# Mutating a minibinder against a calcium-binding protein from Microcystis

Our target is a calcium-binding protein from Microcystis, or possibly one domain of it.

Target sequence: MADFYGTSGNNTINRIGSNTNDRLFGLNGNDTLTGGNGNDWLQGASGGAGTTAHIDLDVLLGGGGTDYYVLGTGNTSFYMSSGYATLREFDIRYDWVVLANGIDYYSSRIQLQTINISGGSAADTLISLDGNLIGVIEDRNFTTVDRGQLFLNSNQVTQGW

Starting binder: MSELIKELFRKAEKGEFDSEMFNIVKELYKEAKDKKEKEALQLIIEAFEKKKSPNWILALIRHYKDIVEENEK

Predicted structure:
């Protein structure tokens, strides 16, 4: 298990081929995070409140294993004012979208829509929180799945990092 | 790539989701001949009209950009 941090600029953190459980933190900027194998934590945005002046457009690819695609931690939701995360090759059998604590993902605060706007020819799942687009799951239609199969709140994550 | 398209992408990169951007999108829609380009531009127009968030509009602009770049191959 290792922690990898970007900077406030646009970064690539690529752990392809890794079998360790890694935590990848892109911080500010447009970041690309690839977890590799293992159970990985992919956090494209910083935990700080809206301190960047430009759009934070992150690409998250967990790879094999059970991966956590992080859109919020603690009481902080990312992407509420600028940017969003693109979640690539999401595998609902193993992977999770992580939201800030206190967000009831069964409530109308979370809206799921399907449009084909990224990746291949298959429709995508667009995730909105309070009307703000926070994530795009490429080439997957999860608008009819049980949301408990897709989402966790940050405090529900039991992986020991 | 046209100057209007370049200006649309410049505004999107700078986070300038304003009435000028909306006017550019409407002009591009009127001029578009490719079916996929016209459909993508229509989604952007509808998003402005429905007052969708900047991130929503940005995602649709990036979709349009992908179509434009594919058509230039």
């Amino acid at each position: 298990m290792a922690d990898f941090y970007g900077t406030s600029g646009n970064n690539t953190i690529n752990r392809i081929g890794s079998n360790t459980n890694d935590r990848l933190f892109g911080l500010n900027g447009n970041d690309t995070l690839t977890g590799g194998n293992g159970n990985d934590w992919l956090q494209g945005a910083s935990g700080g409140a809206g301190t960047t002046a430009h759009i934070d457009l992150d690409v998250l690819l967990g790879g094999g294993g059970t991966d956590y695609y992080v859109l919020g931690t603690g009481n902080t939701s990312f992407y509420m004012s600028s940017g969003y995360a693109t979640l690539r090759e999401f595998d609902i059998r193993y992977d999770w979208v992580v939201l800030a604590n206190g967000i009831d993902y069964y409530s109308s605060r979370i809206q799921l829509q399907t449009i084909n706007i990224s990746g291949g020819s298959a429709a995508d799942t667009l995730i909105s929180l309070d009307g703000n687009l926070i994530g795009v799951i490429e080439d997957r239609n999860f608008t009819t799945v049980d949301r408990g199969q897709l989402f966790l709140n940050s405090n529900q994550v039991t992986q020991g990092w | 790539m046209s100057e209007l398209i370049k200006e649309l992408f410049r505004k999107a990169e700078k986070g300038e989701f304003d009435s000028e951007m909306f006017n550019i999108v409407k002009e591009l829609y009127k001029e578009a001949k490719d079916k996929k380009e016209k459909e993508a531009l229509q989604l952007i127009i509808e998003a402005f009209e429905k007052k969708k968030s900047p991130n929503w509009i940005l995602a649709l602009i990036r979709h349009y950009k992908d179509i434009v770049e594919e058509n230039e191959k």

Every structure and outcome here comes from computer prediction, and none has been measured.

## R62M

After R62M, the predicted affinity for the target is higher. In the binder's fourth helix, R62 lies against target strand residues L57 and Y84 and hydrogen-bonds to the tyrosine. Methionine keeps only the contact with L57.

Why would giving up a hydrogen bond help? The contacts alone don't tell us, but a flexible, uncharged side chain may suit the leucine's greasy surface better than a charged one that must shed water. We carry R62M forward as the parent sequence, the best design so far.

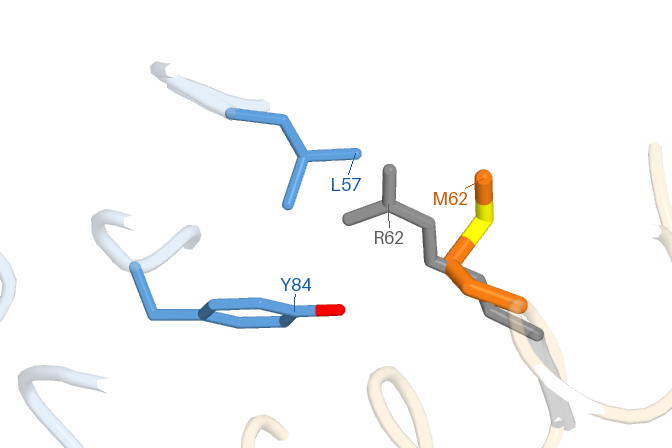
R62M beside target L57 and Y84, with the old side chain in gray, the new one in orange and target residues in blue. The close-ups each come from a single predicted structure, whose polar contacts are dashed; a bond that most other predictions lack is treated as absent in the text.

## E13L and N55S

With E13L and N55S together, predicted binding goes down sharply, and the variant has no reliable docked position. In the parent sequence, E13 in the first helix only grazes target I55. The binder's N55, in the fourth helix, does much more: it hydrogen-bonds to the backbone of target Y79, G83 and L133 and nestles against S82, G83 and L133.

An asparagine amide can donate and accept hydrogen bonds at once, and serine may be too short to bridge the same groups. That makes N55S the likelier culprit, although we can't separate the mutations. Neither is kept.

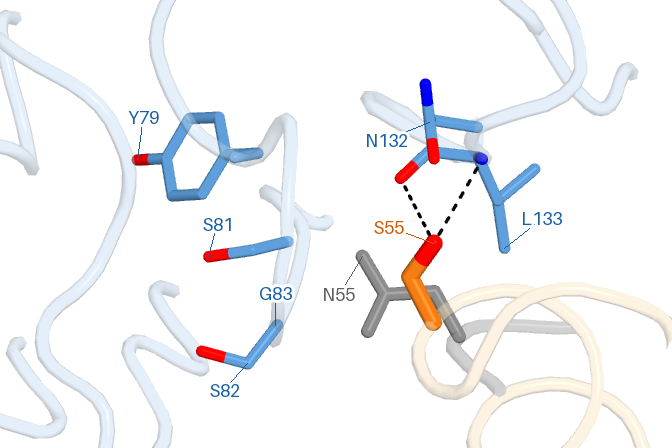
N55S with target Y79, S81, S82, G83, N132 and L133.

## S53Y and N55Q

For S53Y with N55Q, the predicted direction of binding is steeply downward, again without a trustworthy arrangement of the complex. The binder's S53 sits in the loop before the fourth helix, brushing target G131, N132 and L133, and tyrosine may crowd that spot. Glutamine at binder position 55 preserves the amide, but an extra carbon could push it out of register with the target backbone.

Either mutation could be responsible, and we drop both. Notice, though, that this variant and the previous one both replace N55.

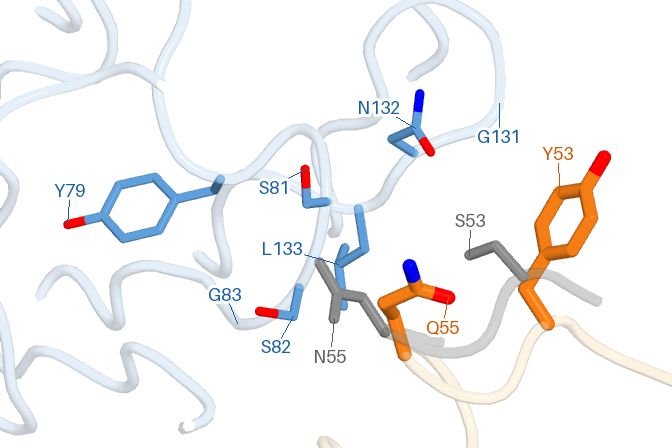
S53Y and N55Q with target Y79, S81, S82, G83, G131, N132 and L133.

## L60F

L60F comes out as a large predicted affinity gain. Leucine at this fourth-helix position hardly reaches target I115, on a strand, and I117, in the adjoining loop. Phenylalanine rests against both, so its broader ring probably covers hydrophobic surface that leucine leaves exposed.

The neighbors adjust too. The binder's S53 settles against target N132 and its W56 gains a hydrogen bond to the backbone of target G131, while its N55 stops packing against target G83. L60F joins R62M in the parent sequence.

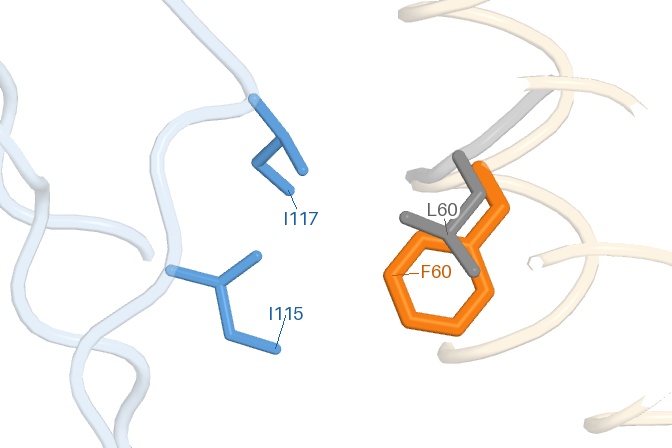
L60F with target I115 and I117.

## G15A and D18N

If the binder undergoes G15A and D18N, we expect the complex to form about as readily. Both lie in the loop after the first helix. G15 skims target I55, and alanine extends that faint contact to target A53 and S82. Position 18 has no lasting contact as either residue.

Elsewhere, the binder's S53 trades its hydrogen bond to the target G131 backbone for one to N132, and the binder's N55 regains its packing on target G83. These shifts bring no net benefit, so the parent sequence stands.

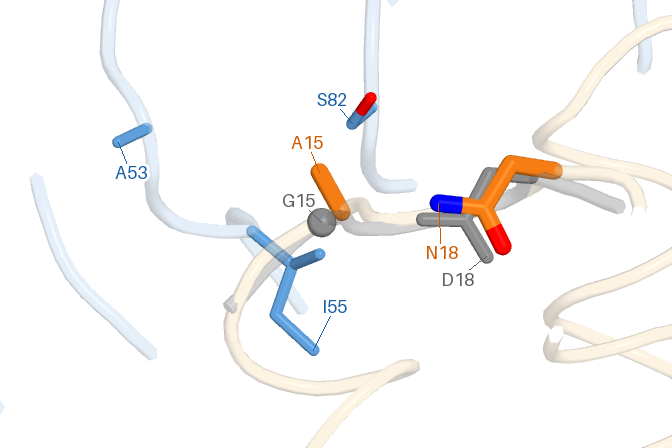
G15A and D18N with target A53, I55 and S82.

## P54S

Introduced into this binder, P54S is roughly neutral for predicted binding. The proline at the start of the fourth helix leans on target S82, whereas serine only brushes target S81. The binder's S53 also loses its hydrogen bond to the target G131 backbone. Apparently the proline's contact is dispensable, but we have no reason to keep the serine.

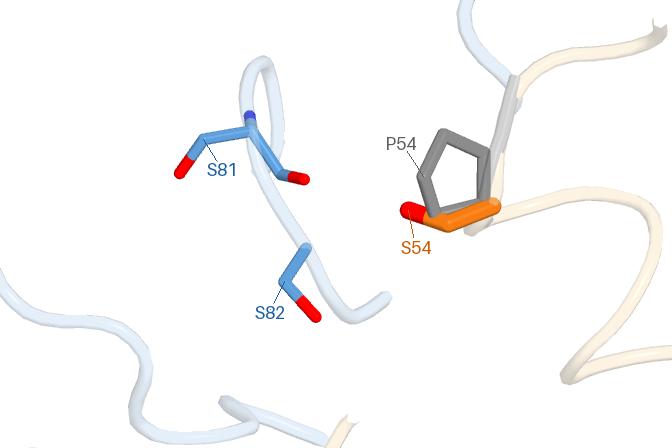
P54S with target S81 and S82.

## G15A

After G15A alone, the modelled affinity is lower. Where glycine grazes target I55, alanine lightly touches I55 and S82. As with G15A and D18N together, the binder's S53 switches its hydrogen bond from target G131 to N132, and its N55 packs against target G83.

Such similar contacts don't explain the different outcomes. Glycine allows backbone shapes that alanine disfavors, but any such cost would have to depend on the surrounding sequence. We set this variant aside.

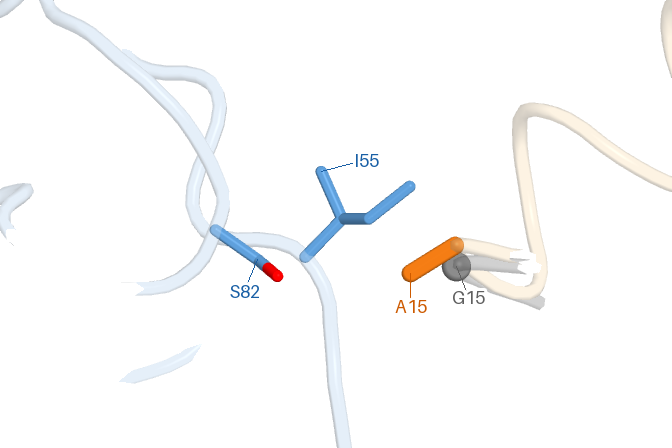
G15A with target I55 and S82.

## E16L

With E16L, computed binding stays about where it is. Neither glutamate nor leucine at this binder loop position holds a contact with the target. A hydrophobic side chain presumably gains little with nothing to bury itself against, and E16 stays.

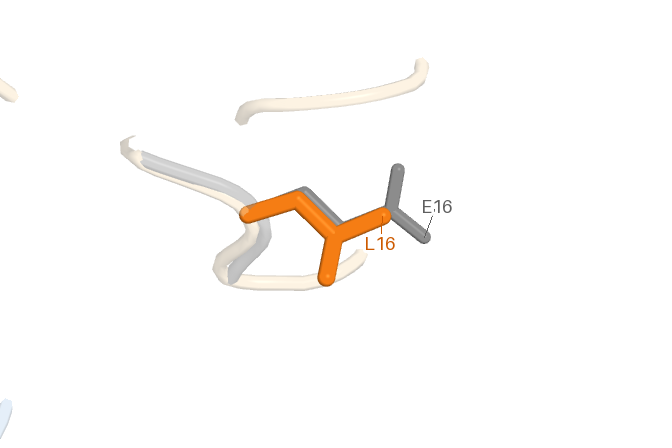
E16L, with no target residue near enough to draw.

## I61T

For I61T, the prediction points neither up nor down. Position 61 belongs to the binder's fourth helix, right between F60 and M62, yet neither isoleucine nor the smaller, more polar threonine steadily engages the target. Because a helix turns with each residue, sequence neighbors can face quite different surroundings. We keep isoleucine.

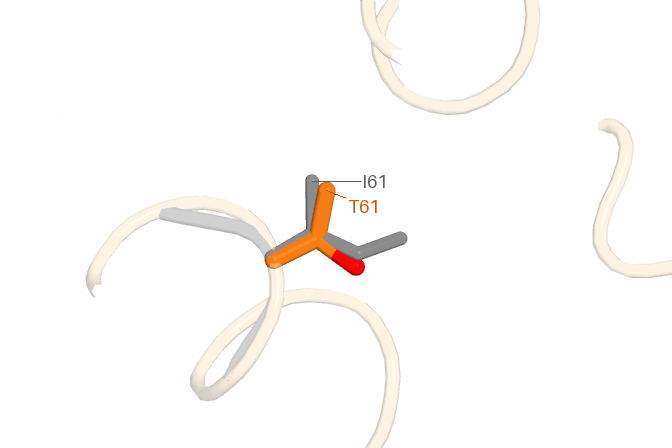
I61T, with no target residue close enough to show.

## M62F

M62F registers as a predicted affinity loss. Phenylalanine contacts target L57 just as methionine does, but the binder's L58, a helical turn away, loses its packing against target Y84. The rigid ring may disturb its neighbor where methionine can bend to fit. So being hydrophobic doesn't seem sufficient here, and M62 stays.

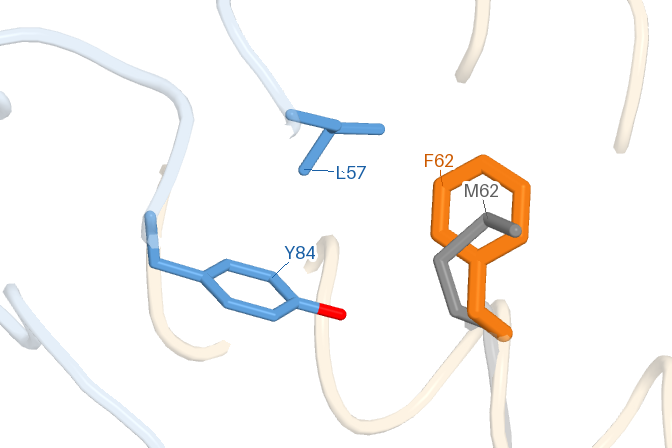
M62F with target L57 and Y84.

## E13D

If the binder undergoes E13D, the complex is predicted to form about as readily as before. Aspartate shortens this first-helix side chain while keeping its charge, and both residues make only glancing contact with target I55. Length seems to matter little at this edge of the interface, and the parent sequence is unchanged.

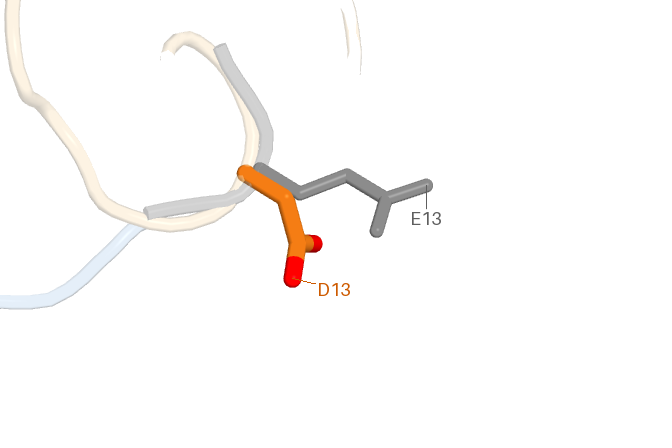
E13D, with no target residue drawn because none is close enough.

## H63N

In this binder, H63N is a setback for predicted binding. H63, in the fourth helix, lies against target I117 and hydrogen-bonds to its backbone. Asparagine still contacts I117, but bonds to the backbone of target S118 instead. Once again the binder's S53 switches from target G131 to N132, and its N55 packs on target G83.

Histidine's ring may be better shaped to cover the isoleucine while reaching its backbone. We keep H63.

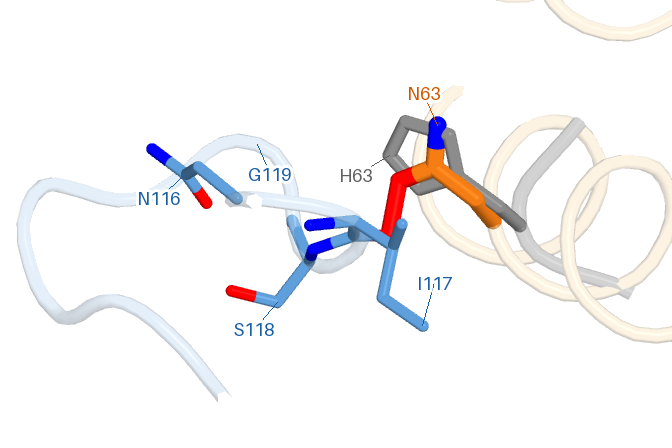
H63N with target N116, I117, S118 and G119.

## G15A and P54N

After G15A and P54N together, the predicted affinity is higher. The mutated residues themselves do little at the interface. Alanine, replacing a glycine that skims target I55, lightly touches A53, I55 and S82. Asparagine only grazes target S82, against which proline packs.

We also see the familiar switch of the binder's S53 from target G131 to N132, and the return of N55 packing on target G83. Those shifts also occur in variants that fare worse. What is new is a hydrogen bond from the binder's N55 to target N132, so perhaps the start of the helix settles into a better position.

Since G15A alone is unfavorable on the same parent sequence, P54N appears to make the difference in this pairing, though we never see it by itself. Both mutations are carried forward.

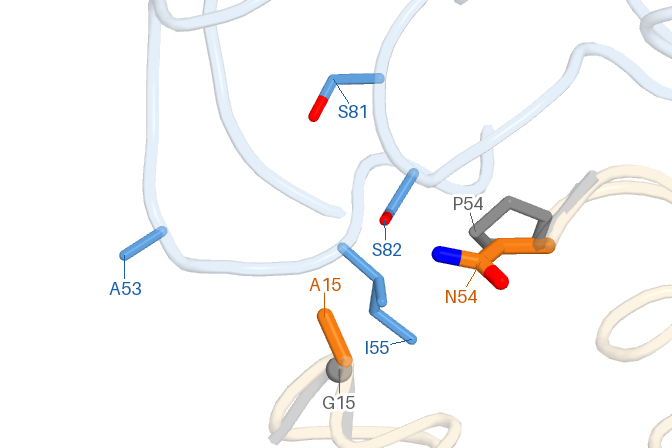
G15A and P54N with target A53, I55, S81 and S82.

## K14E

With K14E, predicted binding essentially stays put. Lysine, at the end of the binder's first helix, just brushes target A53, while glutamate forms a hydrogen bond to target H54. Why no gain? At the rim of an interface, water competes for polar groups, so such a bond may be worth little. We retain K14.

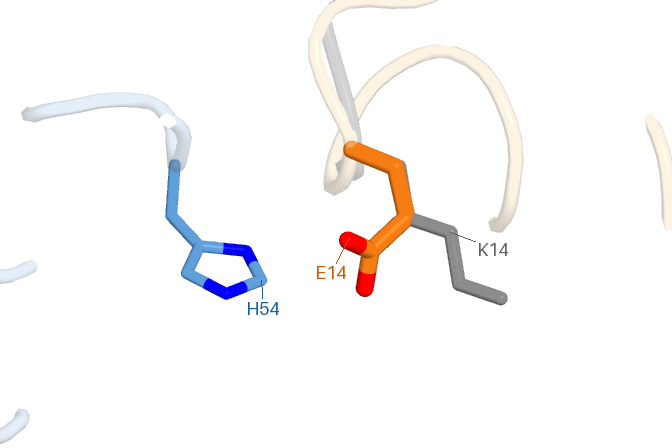
K14E with target H54.

## E20S

For E20S, the modelled binding shows no clear direction. This position in the binder's second helix makes no persistent target contact before or after the mutation, which probably explains why removing its charge matters so little. E20 remains.

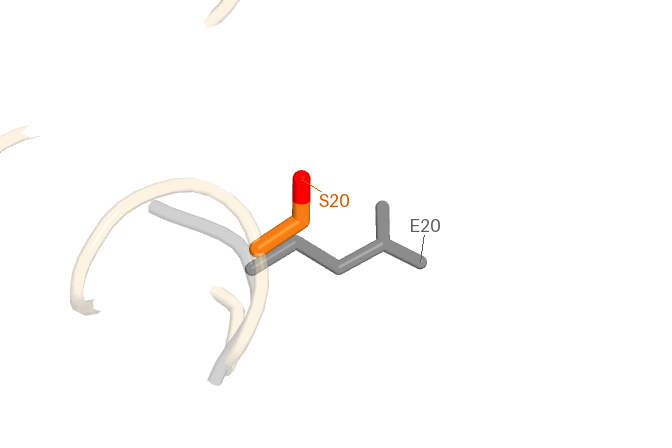
E20S, with no target residue near enough to appear.

## Q42L

Q42L looks like a neutral change for predicted affinity. In the binder's third helix, neither the polar glutamine nor the nonpolar leucine finds a steady partner on the target. The parent sequence stays as it is.

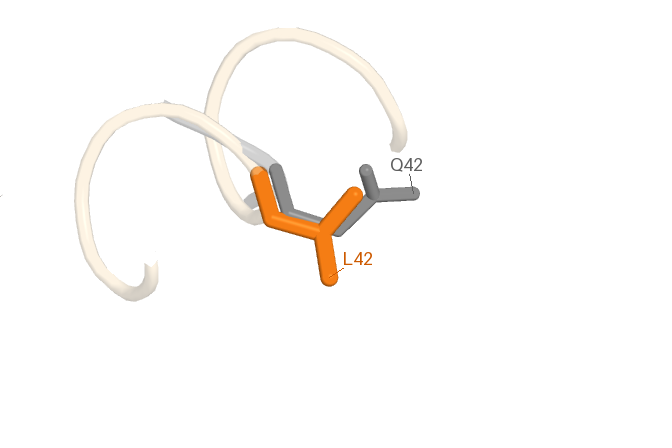
Q42L, with no target residue within drawing distance.

## L58W

If the binder undergoes L58W, we expect the complex to form far less readily. Leucine in the fourth helix fits against target I55, L57 and Y84. Tryptophan contacts the same residues, and the binder's A15 even gains packing on target I55.

The losses lie elsewhere. The binder's S53 and N55 both lose their hydrogen bonds to target N132, and its M62 comes away from target L57. A plausible reading is that the bulky indole wedges the helix out of position. We keep L58.

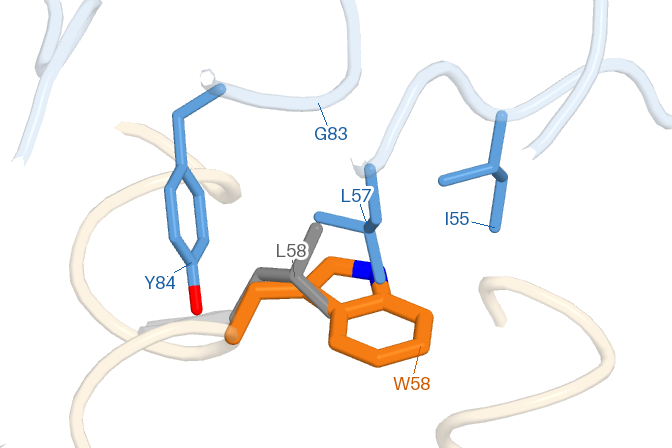
L58W with target I55, L57, G83 and Y84.

## The resulting design

The best design carries G15A, P54N, L60F and R62M. Its predicted binding is far better than that of the starting binder, and its interface is modelled with confidence.

Final binder: MSELIKELFRKAEKAEFDSEMFNIVKELYKEAKDKKEKEALQLIIEAFEKKKSNNWILAFIMHYKDIVEENEK

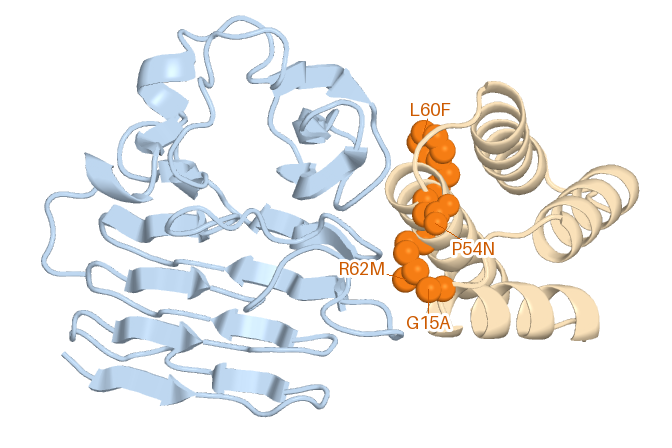
The final complex, with the target in pale blue, the binder in pale orange and side chains that differ from the start as orange spheres.

## What this target wants

The predictions favor an interface carried by the binder's fourth helix and the loop leading into it. At the polar end, they favor keeping N55, whose amide reaches the backbone of target Y79, G83 and L133 and also bonds to N132, as the binder's small S53 does. Binder W56 covers target Q113, L126 and L133 and bonds to the G131 backbone, while binder A59 sits against target Y84, though neither is varied here.

Each hydrophobic patch has its own preferred shape. Target I115 and I117 favor an aromatic ring at binder position 60, with histidine at 63 to pack on I117 and bond to its backbone. Around target I55, L57 and Y84, the predictions favor leucine at binder position 58 and flexible, uncharged methionine at 62. Alanine at 15 and asparagine at 54 are supported only as a pair.

The predictions argue against large rings at binder positions 58 and 62, against asparagine at 63 and, less conclusively, against replacing N55. They offer little reward for mutating residues that stay clear of the target, or for adding a lone hydrogen bond at the rim.